Client: The target is a bacterial 2OG-Fe(II) oxygenase: MSNCSLIKQNGTVFLYPNLFDETEADRLYSELLIDIDWQQEHLKIYGKNVLLPRLTAWYGEKQYTYSGIEMQPRSWTESLLIIKSRIEPLSNTHFNSVLLNLYRDGNDSVSWHSDDEPELGKNPIIGSVSFGATRRFSLKHRYDRNLKRIDVELTHGSFLLMAEETQHYWLHQIPKTKKSTTPRINLTFRMIH

The starting minibinder is: GSLSRRERERIFRAFAREARRGLEEMVRILRRKNGTPQERRLLKILQRAFAYLQAEFRENAGNARERRRLIRMMRNLAEFLEEFNRRHA

Computed backbone of the complex, before any changes:
Amino acid sequence: MSNCSLIKQNGTVFLYPNLFDETEADRLYSELLIDIDWQQEHLKIYGKNVLLPRLTAWYGEKQYTYSGIEMQPRSWTESLLIIKSRIEPLSNTHFNSVLLNLYRDGNDSVSWHSDDEPELGKNPIIGSVSFGATRRFSLKHRYDRNLKRIDVELTHGSFLLMAEETQHYWLHQIPKTKKSTTPRINLTFRMIH
Amino acid sequence: GSLSRRERERIFRAFAREARRGLEEMVRILRRKNGTPQERRLLKILQRAFAYLQAEFRENAGNARERRRLIRMMRNLAEFLEEFNRRHA
Repeated sequence: MSNCSLIKQNGTVFLYPNLFDETEADRLYSELLIDIDWQQEHLKIYGKNVLLPRLTAWYGEKQYTYSGIEMQPRSWTESLLIIKSRIEPLSNTHFNSVLLNLYRDGNDSVSWHSDDEPELGKNPIIGSVSFGATRRFSLKHRYDRNLKRIDVELTHGSFLLMAEETQHYWLHQIPKTKKSTTPRINLTFRMIH
Repeated sequence: GSLSRRERERIFRAFAREARRGLEEMVRILRRKNGTPQERRLLKILQRAFAYLQAEFRENAGNARERRRLIRMMRNLAEFLEEFNRRHA
């Protein structure tokens, strides 16, 4: 376990910056880039259809309902099982689902949010693995404006573990940047109940 | 999947030619724009992936399921390169 959490209250966030060494991370990165069935979805913003500012894919064991539609995940690949088996001991839990995000360059992003879907249960444990380009990950407290925003770099082969009440009290994002011109893959492992 | 072994080989080679052209174009783009160290690293990673897929395809001659997966991966590499090159041209 890491020596200390990145947040001091209302949850727990650990960062393991070198869980996968550079050689293994390069291999997994290229395999995921070309093996994952990446999808581009869109959403409606202010009456216009806008492409989601990233590509996504969903793998795992458990179906669940999203916006009234039952979703069947794709089955684990060998690369995903290698990653899952590496992070589960550190997380003290089983993960039955992974949401992958591909940020094609710095123009791709995700806005402030929490992983608080009902299917995740109360106080979900979230395991976030990163490959490729380094991107800033920002945390801010939902309620206490006196708490400073926390910015960390999610580097190639790093693992971020969020646990306890983090998703109830903190929002997180990956902001846009002009500095990044190569892709980042994020794998967000979760337990769907 | 009832594709013959010869058909799988032809399809794989077609995507491999597309991926090779994509890698060659990426080299030209990065040379022209004086690509960043991270972009040059990505090129090396993709070149290594290309070589790996070719080797694995040869070693799985008797495994139709694995060869279909490798065909898909080579296609995906070619498509990734096409899109990357378009965005950076």

Consultant: Every structure and change in binding here is computed, not measured.

Client: In the starting binder, Glu39 hydrogen-bonds to the target's Thr181, Arg41 pairs with its Glu22 and Asp26, Arg69 with its Asp35, and Phe80 rests on its Leu33 and Pro183. Is binding lower or higher after E39A+R41Q+R69Y+F80M?

Consultant: Much lower, by prediction, and the binder sits differently. Ala39 and Tyr69 find no steady partner, Gln41 moves to the target's Leu55, and Met80 lies against its Ser30, Leu33 and Ile34. Losing salt bridges at both ends of the target's acidic helix probably contributes.

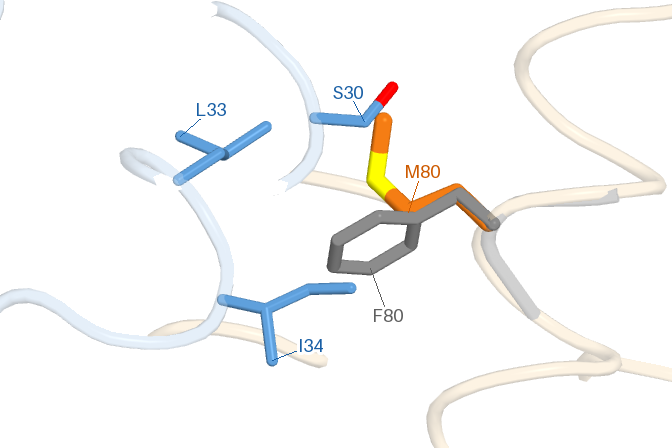
F80M by the target's Ser30, Leu33 and Ile34, with the old binder laid onto the new pose (old side chain gray, new orange, target residues blue). The close-ups each come from a single predicted structure, whose polar contacts are dashed; only those that persist from model to model count as bonds in the text.

Client: Besides Arg41, the binder's second helix carries Ile45, lying on the target's Asp26, Tyr29 and Ser30. I claim R41Q+I45Y binds about as well as the parent, our best so far. True or false?

Consultant: False; predicted binding is far worse, with no reliable placement. Glutamine gives up the charge and tyrosine may be too bulky, but their effects cannot be separated.

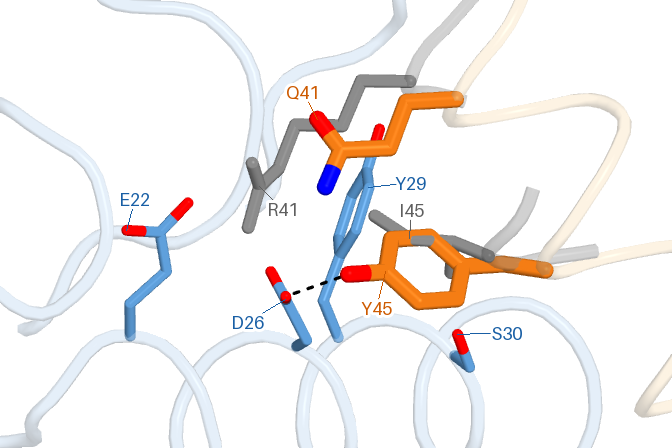
R41Q+I45Y near the target's Glu22, Asp26, Tyr29 and Ser30.

Client: On the binder's third helix, Leu77 touches the target's Ile34, beside Phe80. Does L77P+F80R cost us anything?

Consultant: Yes, the predicted loss is large and the docking uncertain. Proline likely disrupts the helix, while arginine brings charge to a nonpolar patch.

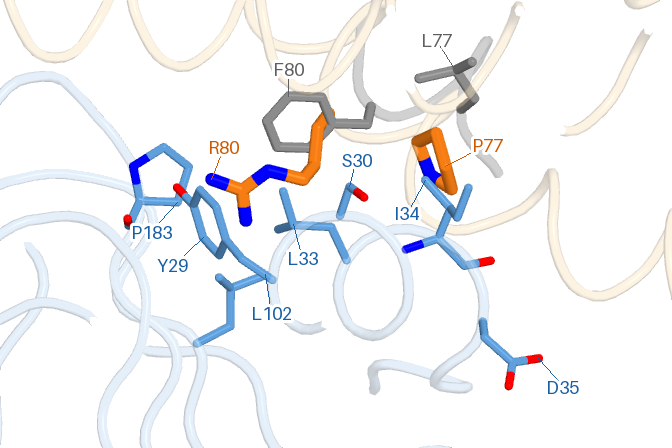
L77P+F80R near the target's Leu33, Ile34 and Pro183, with the variant laid onto the parent's pose.

Client: The binder's Leu42 sits against the target's Tyr29 and Thr182, while Gln54 has no steady contact. Lower or higher after L42F+Q54K?

Consultant: Higher, as modelled, so this becomes the parent. Phe42 keeps those neighbours and adds the target's Leu33 and Pro183, although Ile45 leaves its Ser30. Lys54 makes no lasting contact, so the likelier cause is the ring filling space between the target's helix and loop.

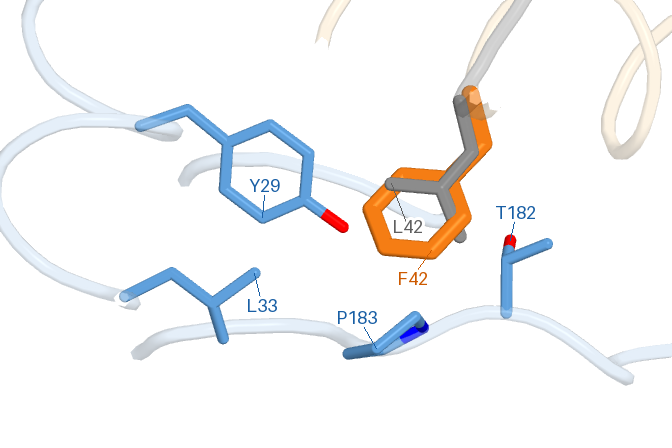
L42F among the target's Tyr29, Leu33, Thr182 and Pro183.

Client: R41H+L53F replaces the arginine paired with the target's Glu22 and Asp26, and a leucine on its Ile34. Binding stays about equal: true or false?

Consultant: True, in the prediction, and the parent stays. His41 hydrogen-bonds to the target's Asp26 and Phe53 still covers its Ile34, though Arg72 loses a backbone bond to its Asp35. Each replacement seems to preserve enough of the original role.

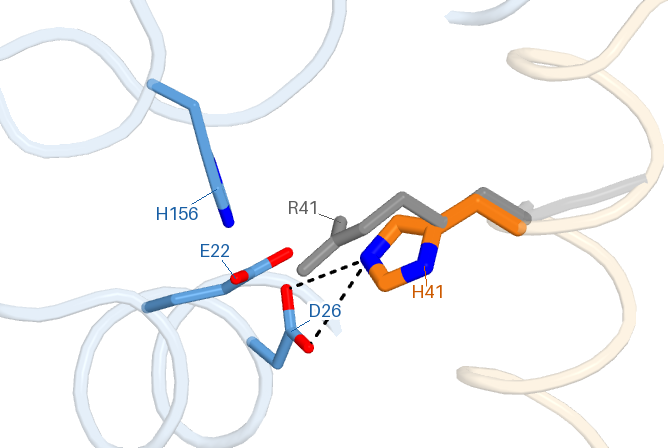
R41H near the target's Glu22, Asp26 and His156.

Client: The binder's Val27, Arg67 and Glu79 have no steady target contact, and Phe84 only grazes the target's Thr181. Is there a cost to V27A+R67Q+E79K+F84Y?

Consultant: No, it gains predicted binding and becomes the parent. Tyr84 hydrogen-bonds to the backbone of the target's Thr181, while the others stay uninvolved. The added hydroxyl is a plausible explanation, though it is not tested alone.

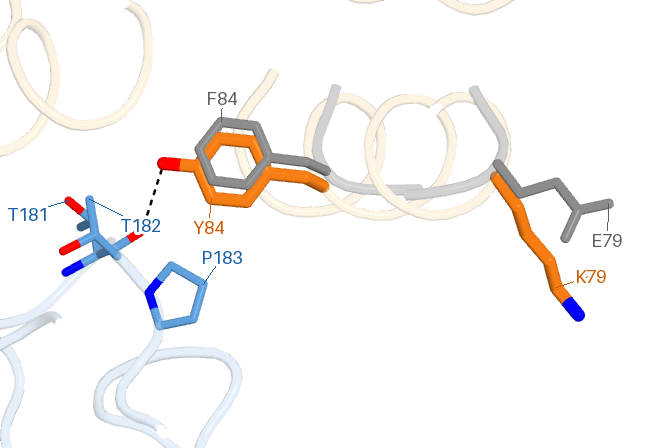
F84Y and E79K, with the target's Thr181, Thr182 and Pro183.

Client: The binder's Arg72 holds the target's Asp35 by salt bridge and backbone bond, while Met73, Leu77 and Phe80 cover the patch around its Leu33 and Ile34. Which way does R72H+M73F+L77Q+F80M move binding?

Consultant: Sharply down, in the model. Phe73 and Gln77 still touch the target's Ile34, but His72 disengages and Met80 only skims its Leu33. Both charge pairing and nonpolar cover appear weakened.

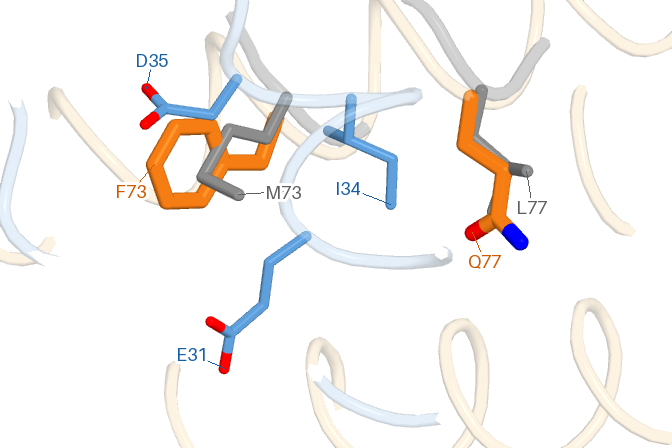
M73F and L77Q near the target's Glu31, Ile34 and Asp35.

Client: The binder's Glu39 bonds to the target's Thr181, and Ala49 just reaches its Ser30. My claim is that E39I+A49V matches the parent. True?

Consultant: False; it is predicted to bind worse. Ile39 lies against the target's Thr181 and Thr182 without the hydrogen bond, and Val49 meets its Ser30 and Ile34. The lost bond or crowding at 49 could be responsible.

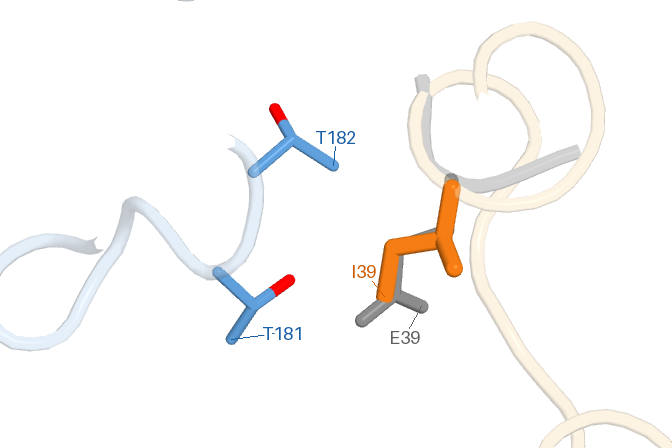
E39I beside the target's Thr181 and Thr182.

Client: Take E39N+R69Y+L77G+R87Q. Besides the Glu39 and Leu77 contacts, the parent's Arg69 pairs with the target's Glu31 and Asp35, and Arg87 with its Asp105, close to its like-charged Arg104. Do we lose anything?

Consultant: Yes, a great deal of predicted binding. Gln87 hydrogen-bonds to the target's Arg104, Asp105 and Asp108, and Tyr69 to its Asp35, but Asn39 and Gly77 hardly make contact. The new bonds apparently cannot offset lost salt bridges and packing, and glycine may loosen the helix.

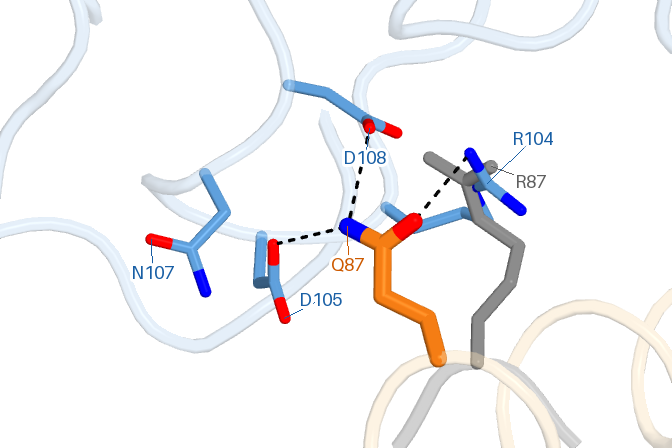
R87Q near the target's Arg104, Asp105 and Asp108, with the old binder laid onto the new pose.

Client: The binder's Ala49, Leu53 and Arg72 face the target's Ser30, Ile34 and Asp35 respectively, and His88 bonds to its Thr181 backbone and touches its Asp105. Lower or higher after A49I+L53M+R72K+H88D?

Consultant: Predicted binding is lower. Ile49 presses on the target's Ser30 and Ile34, but Met53, Lys72 and Asp88 all let go. Positive charge alone seems insufficient at 72, and the target's Asp105 may repel Asp88.

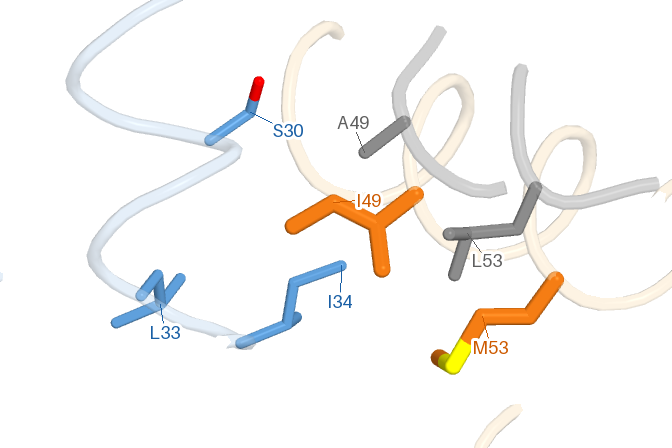
A49I and L53M near the target's Ser30, Leu33 and Ile34.

Client: F42M+L53E+R72Y+R87F replaces the ring by the target's Tyr29, the leucine on its Ile34, and arginines paired with its Asp35 and Asp105. True or false: binding is about equal?

Consultant: False; the prediction is far worse and yields no trustworthy arrangement. Removing salt bridges while adding an acid near an acidic helix is a reasonable suspect.

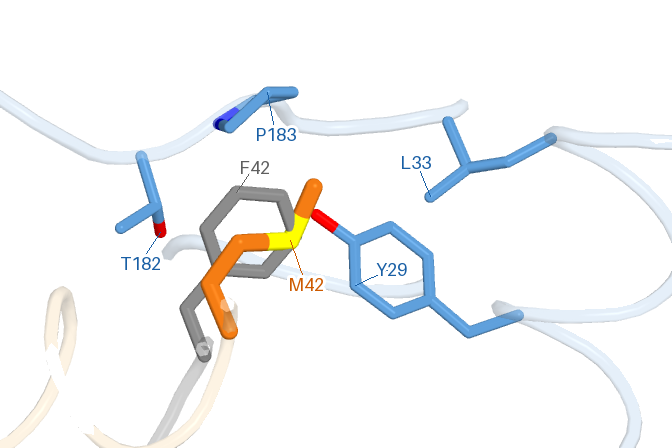
F42M with the target's Tyr29, Leu33, Thr182 and Pro183.

Client: In the parent, Arg41 pairs with the target's Glu22 and Asp26, Phe42 nestles by its Tyr29, Ala49 brushes its Ser30, and Tyr84 bonds to its Thr181. Does R41L+F42Y+A49V+Y84I cost binding?

Consultant: Yes, heavily, by prediction. The complex is too uncertain to read contacts from, but leucine and isoleucine cannot supply the side-chain polar bonds they replace.

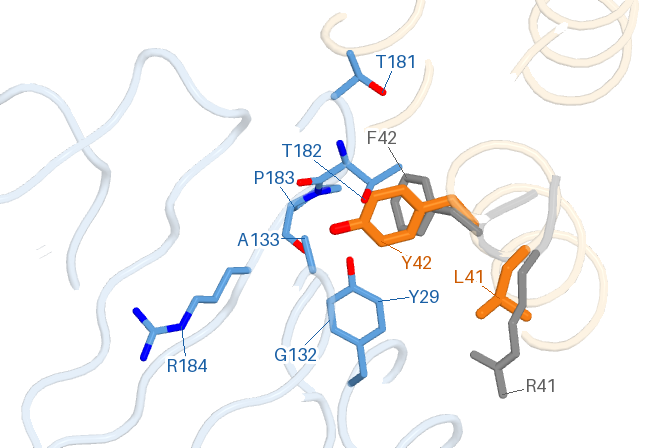
F42Y and R41L near the target's Tyr29, Thr182 and Pro183, with the variant laid onto the parent's pose.

Client: F42H+R69F+R72Q+H88F changes that ring by the target's Tyr29, both arginines on its Asp35, and the histidine on its Thr181. Does binding fall or rise?

Consultant: It falls steeply in the model. His42 hydrogen-bonds to the target's Tyr29 but loses its Leu33. Gln72 detaches, while Phe69 and Phe88 make only glancing contact. Leaving the target's Asp35 without either arginine probably matters.

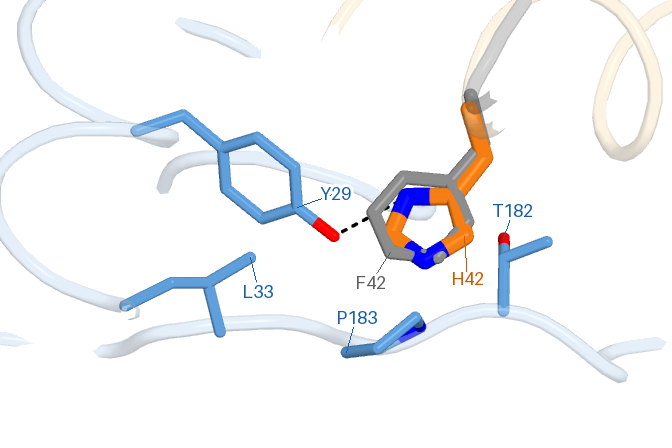
F42H among the target's Tyr29, Leu33, Thr182 and Pro183.

Client: The parent's Gln38 grazes the target's Thr182, Arg48 pairs with its Asp26, and Leu53 and Arg72 hold its Ile34 and Asp35. I claim Q38L+R48T+L53R+R72I binds about equally. True?

Consultant: False; computed binding is worse. Leu38 and Arg53 touch only lightly, Thr48 and Ile72 lose their salt bridges, and Glu39 and Tyr84 stop bonding to the target's Thr181. The new arginine does not seem to replace those removed.

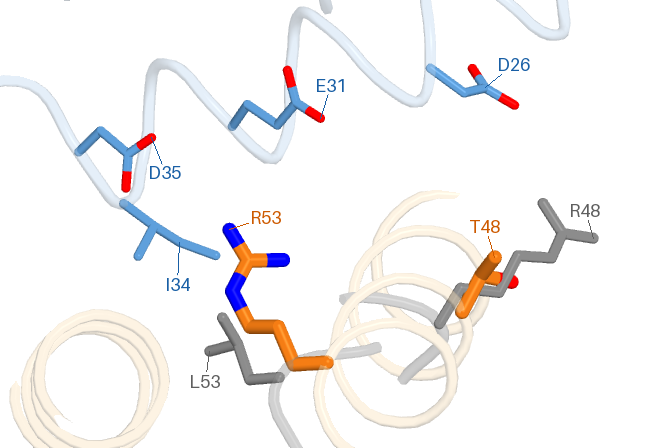
L53R and R48T near the target's Asp26, Glu31, Ile34 and Asp35.

Client: With just L53R+Y84Q, we change the leucine on the target's Ile34 and the tyrosine bonded to its Thr181. Any cost?

Consultant: Yes, a large predicted one. Arg53 pairs with the target's Asp35, but Arg72 loses its hold there, and Gln84 bonds to the target's Arg104 backbone instead. The new contacts seem merely to displace old ones, while Ile34 loses cover.

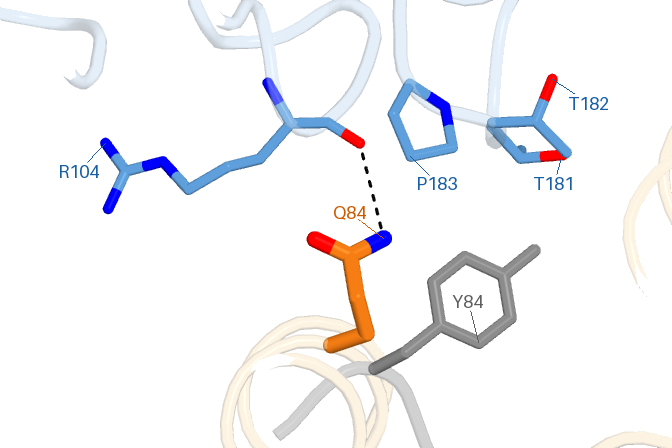
Y84Q near the target's Arg104, Thr181, Thr182 and Pro183.

Client: The binder's Glu39 and Arg72 bond to the target's Thr181 and Asp35, while Phe42 and Phe80 share its Leu33 and Pro183. Lower or higher after E39W+F42Y+R72N+F80N?

Consultant: Much lower, as predicted. Tyr42 keeps the ring's contacts, Trp39 bonds to the target's Ser180 and Asn80 to its Leu33 backbone. However, Asn72 disengages and Tyr84 loses its bond. Those losses, with the missing ring at 80, are the likelier causes.

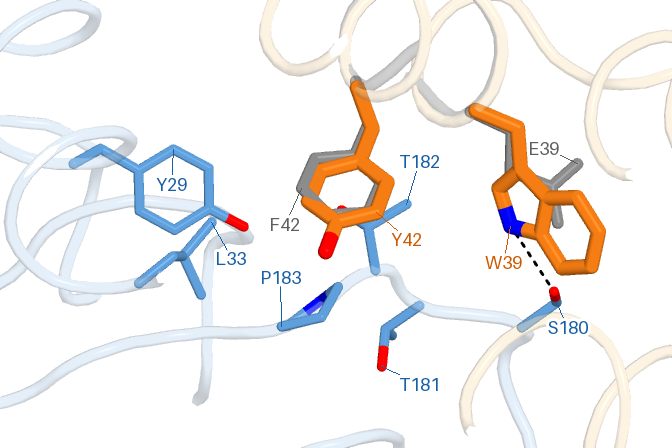
F42Y and E39W near the target's Tyr29, Leu33, Ser180 and Thr182.

Client: The binder's Gln38 and Leu46 lightly touch the target's Thr182 and Leu33, while Leu77 and Phe80 cover its Ile34, Leu33 and Pro183. True or false: Q38N+L46M+L77A+F80Y matches the parent?

Consultant: False; predicted binding is far worse. Asn38, Met46 and Ala77 make only faint contact. Tyr80 hydrogen-bonds to the target's Trp38 and Leu33 backbone but leaves its Pro183, and Tyr84 loses its bond. Thinner packing at 77 and a shifted ring may outweigh the new bonds.

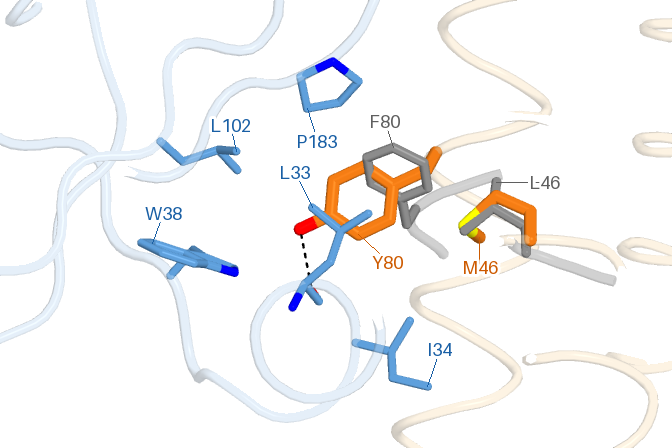
F80Y and L46M near the target's Leu33, Ile34, Trp38, Leu102 and Pro183.

Client: Which design is best overall?

Consultant: The one carrying L42F+Q54K and V27A+R67Q+E79K+F84Y, confidently placed and predicted to bind better than the start: GSLSRRERERIFRAFAREARRGLEEMARILRRKNGTPQERRFLKILQRAFAYLKAEFRENAGNAREQRRLIRMMRNLAKFLEEYNRRHA

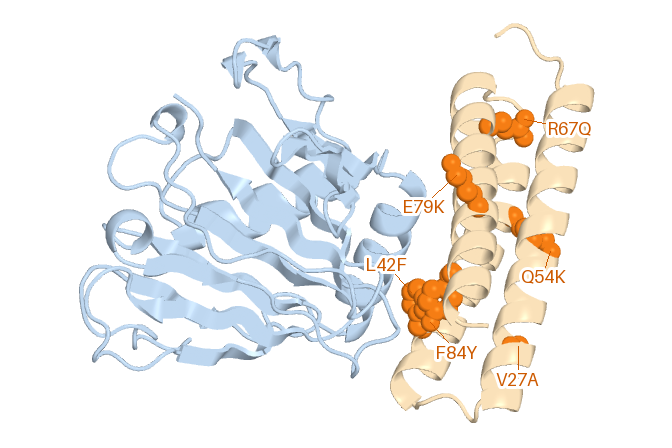
The whole final complex, target pale blue and binder pale orange, with side chains that differ from the start as orange spheres.

Client: So what does this target want from a binder?

Consultant: The predictions favor a nonpolar centre: Phe42 and Phe80 over the target's Leu33 and Pro183, Ile45 on its Tyr29, and Leu53, Met73 and Leu77 around its Ile34. Around that, they favor binder arginines at 41, 48, 69, 72 and 87 facing the target's acids, and hydrogen bonds from Glu39, Tyr84 and His88 to its Thr181. His41 with Phe53 is tolerated.

They disfavor designs that replace Arg72 or Phe80, put charge at 53, enlarge Ala49, or make 77 small, polar or proline. Every design combines substitutions, so these single-position preferences remain inferences.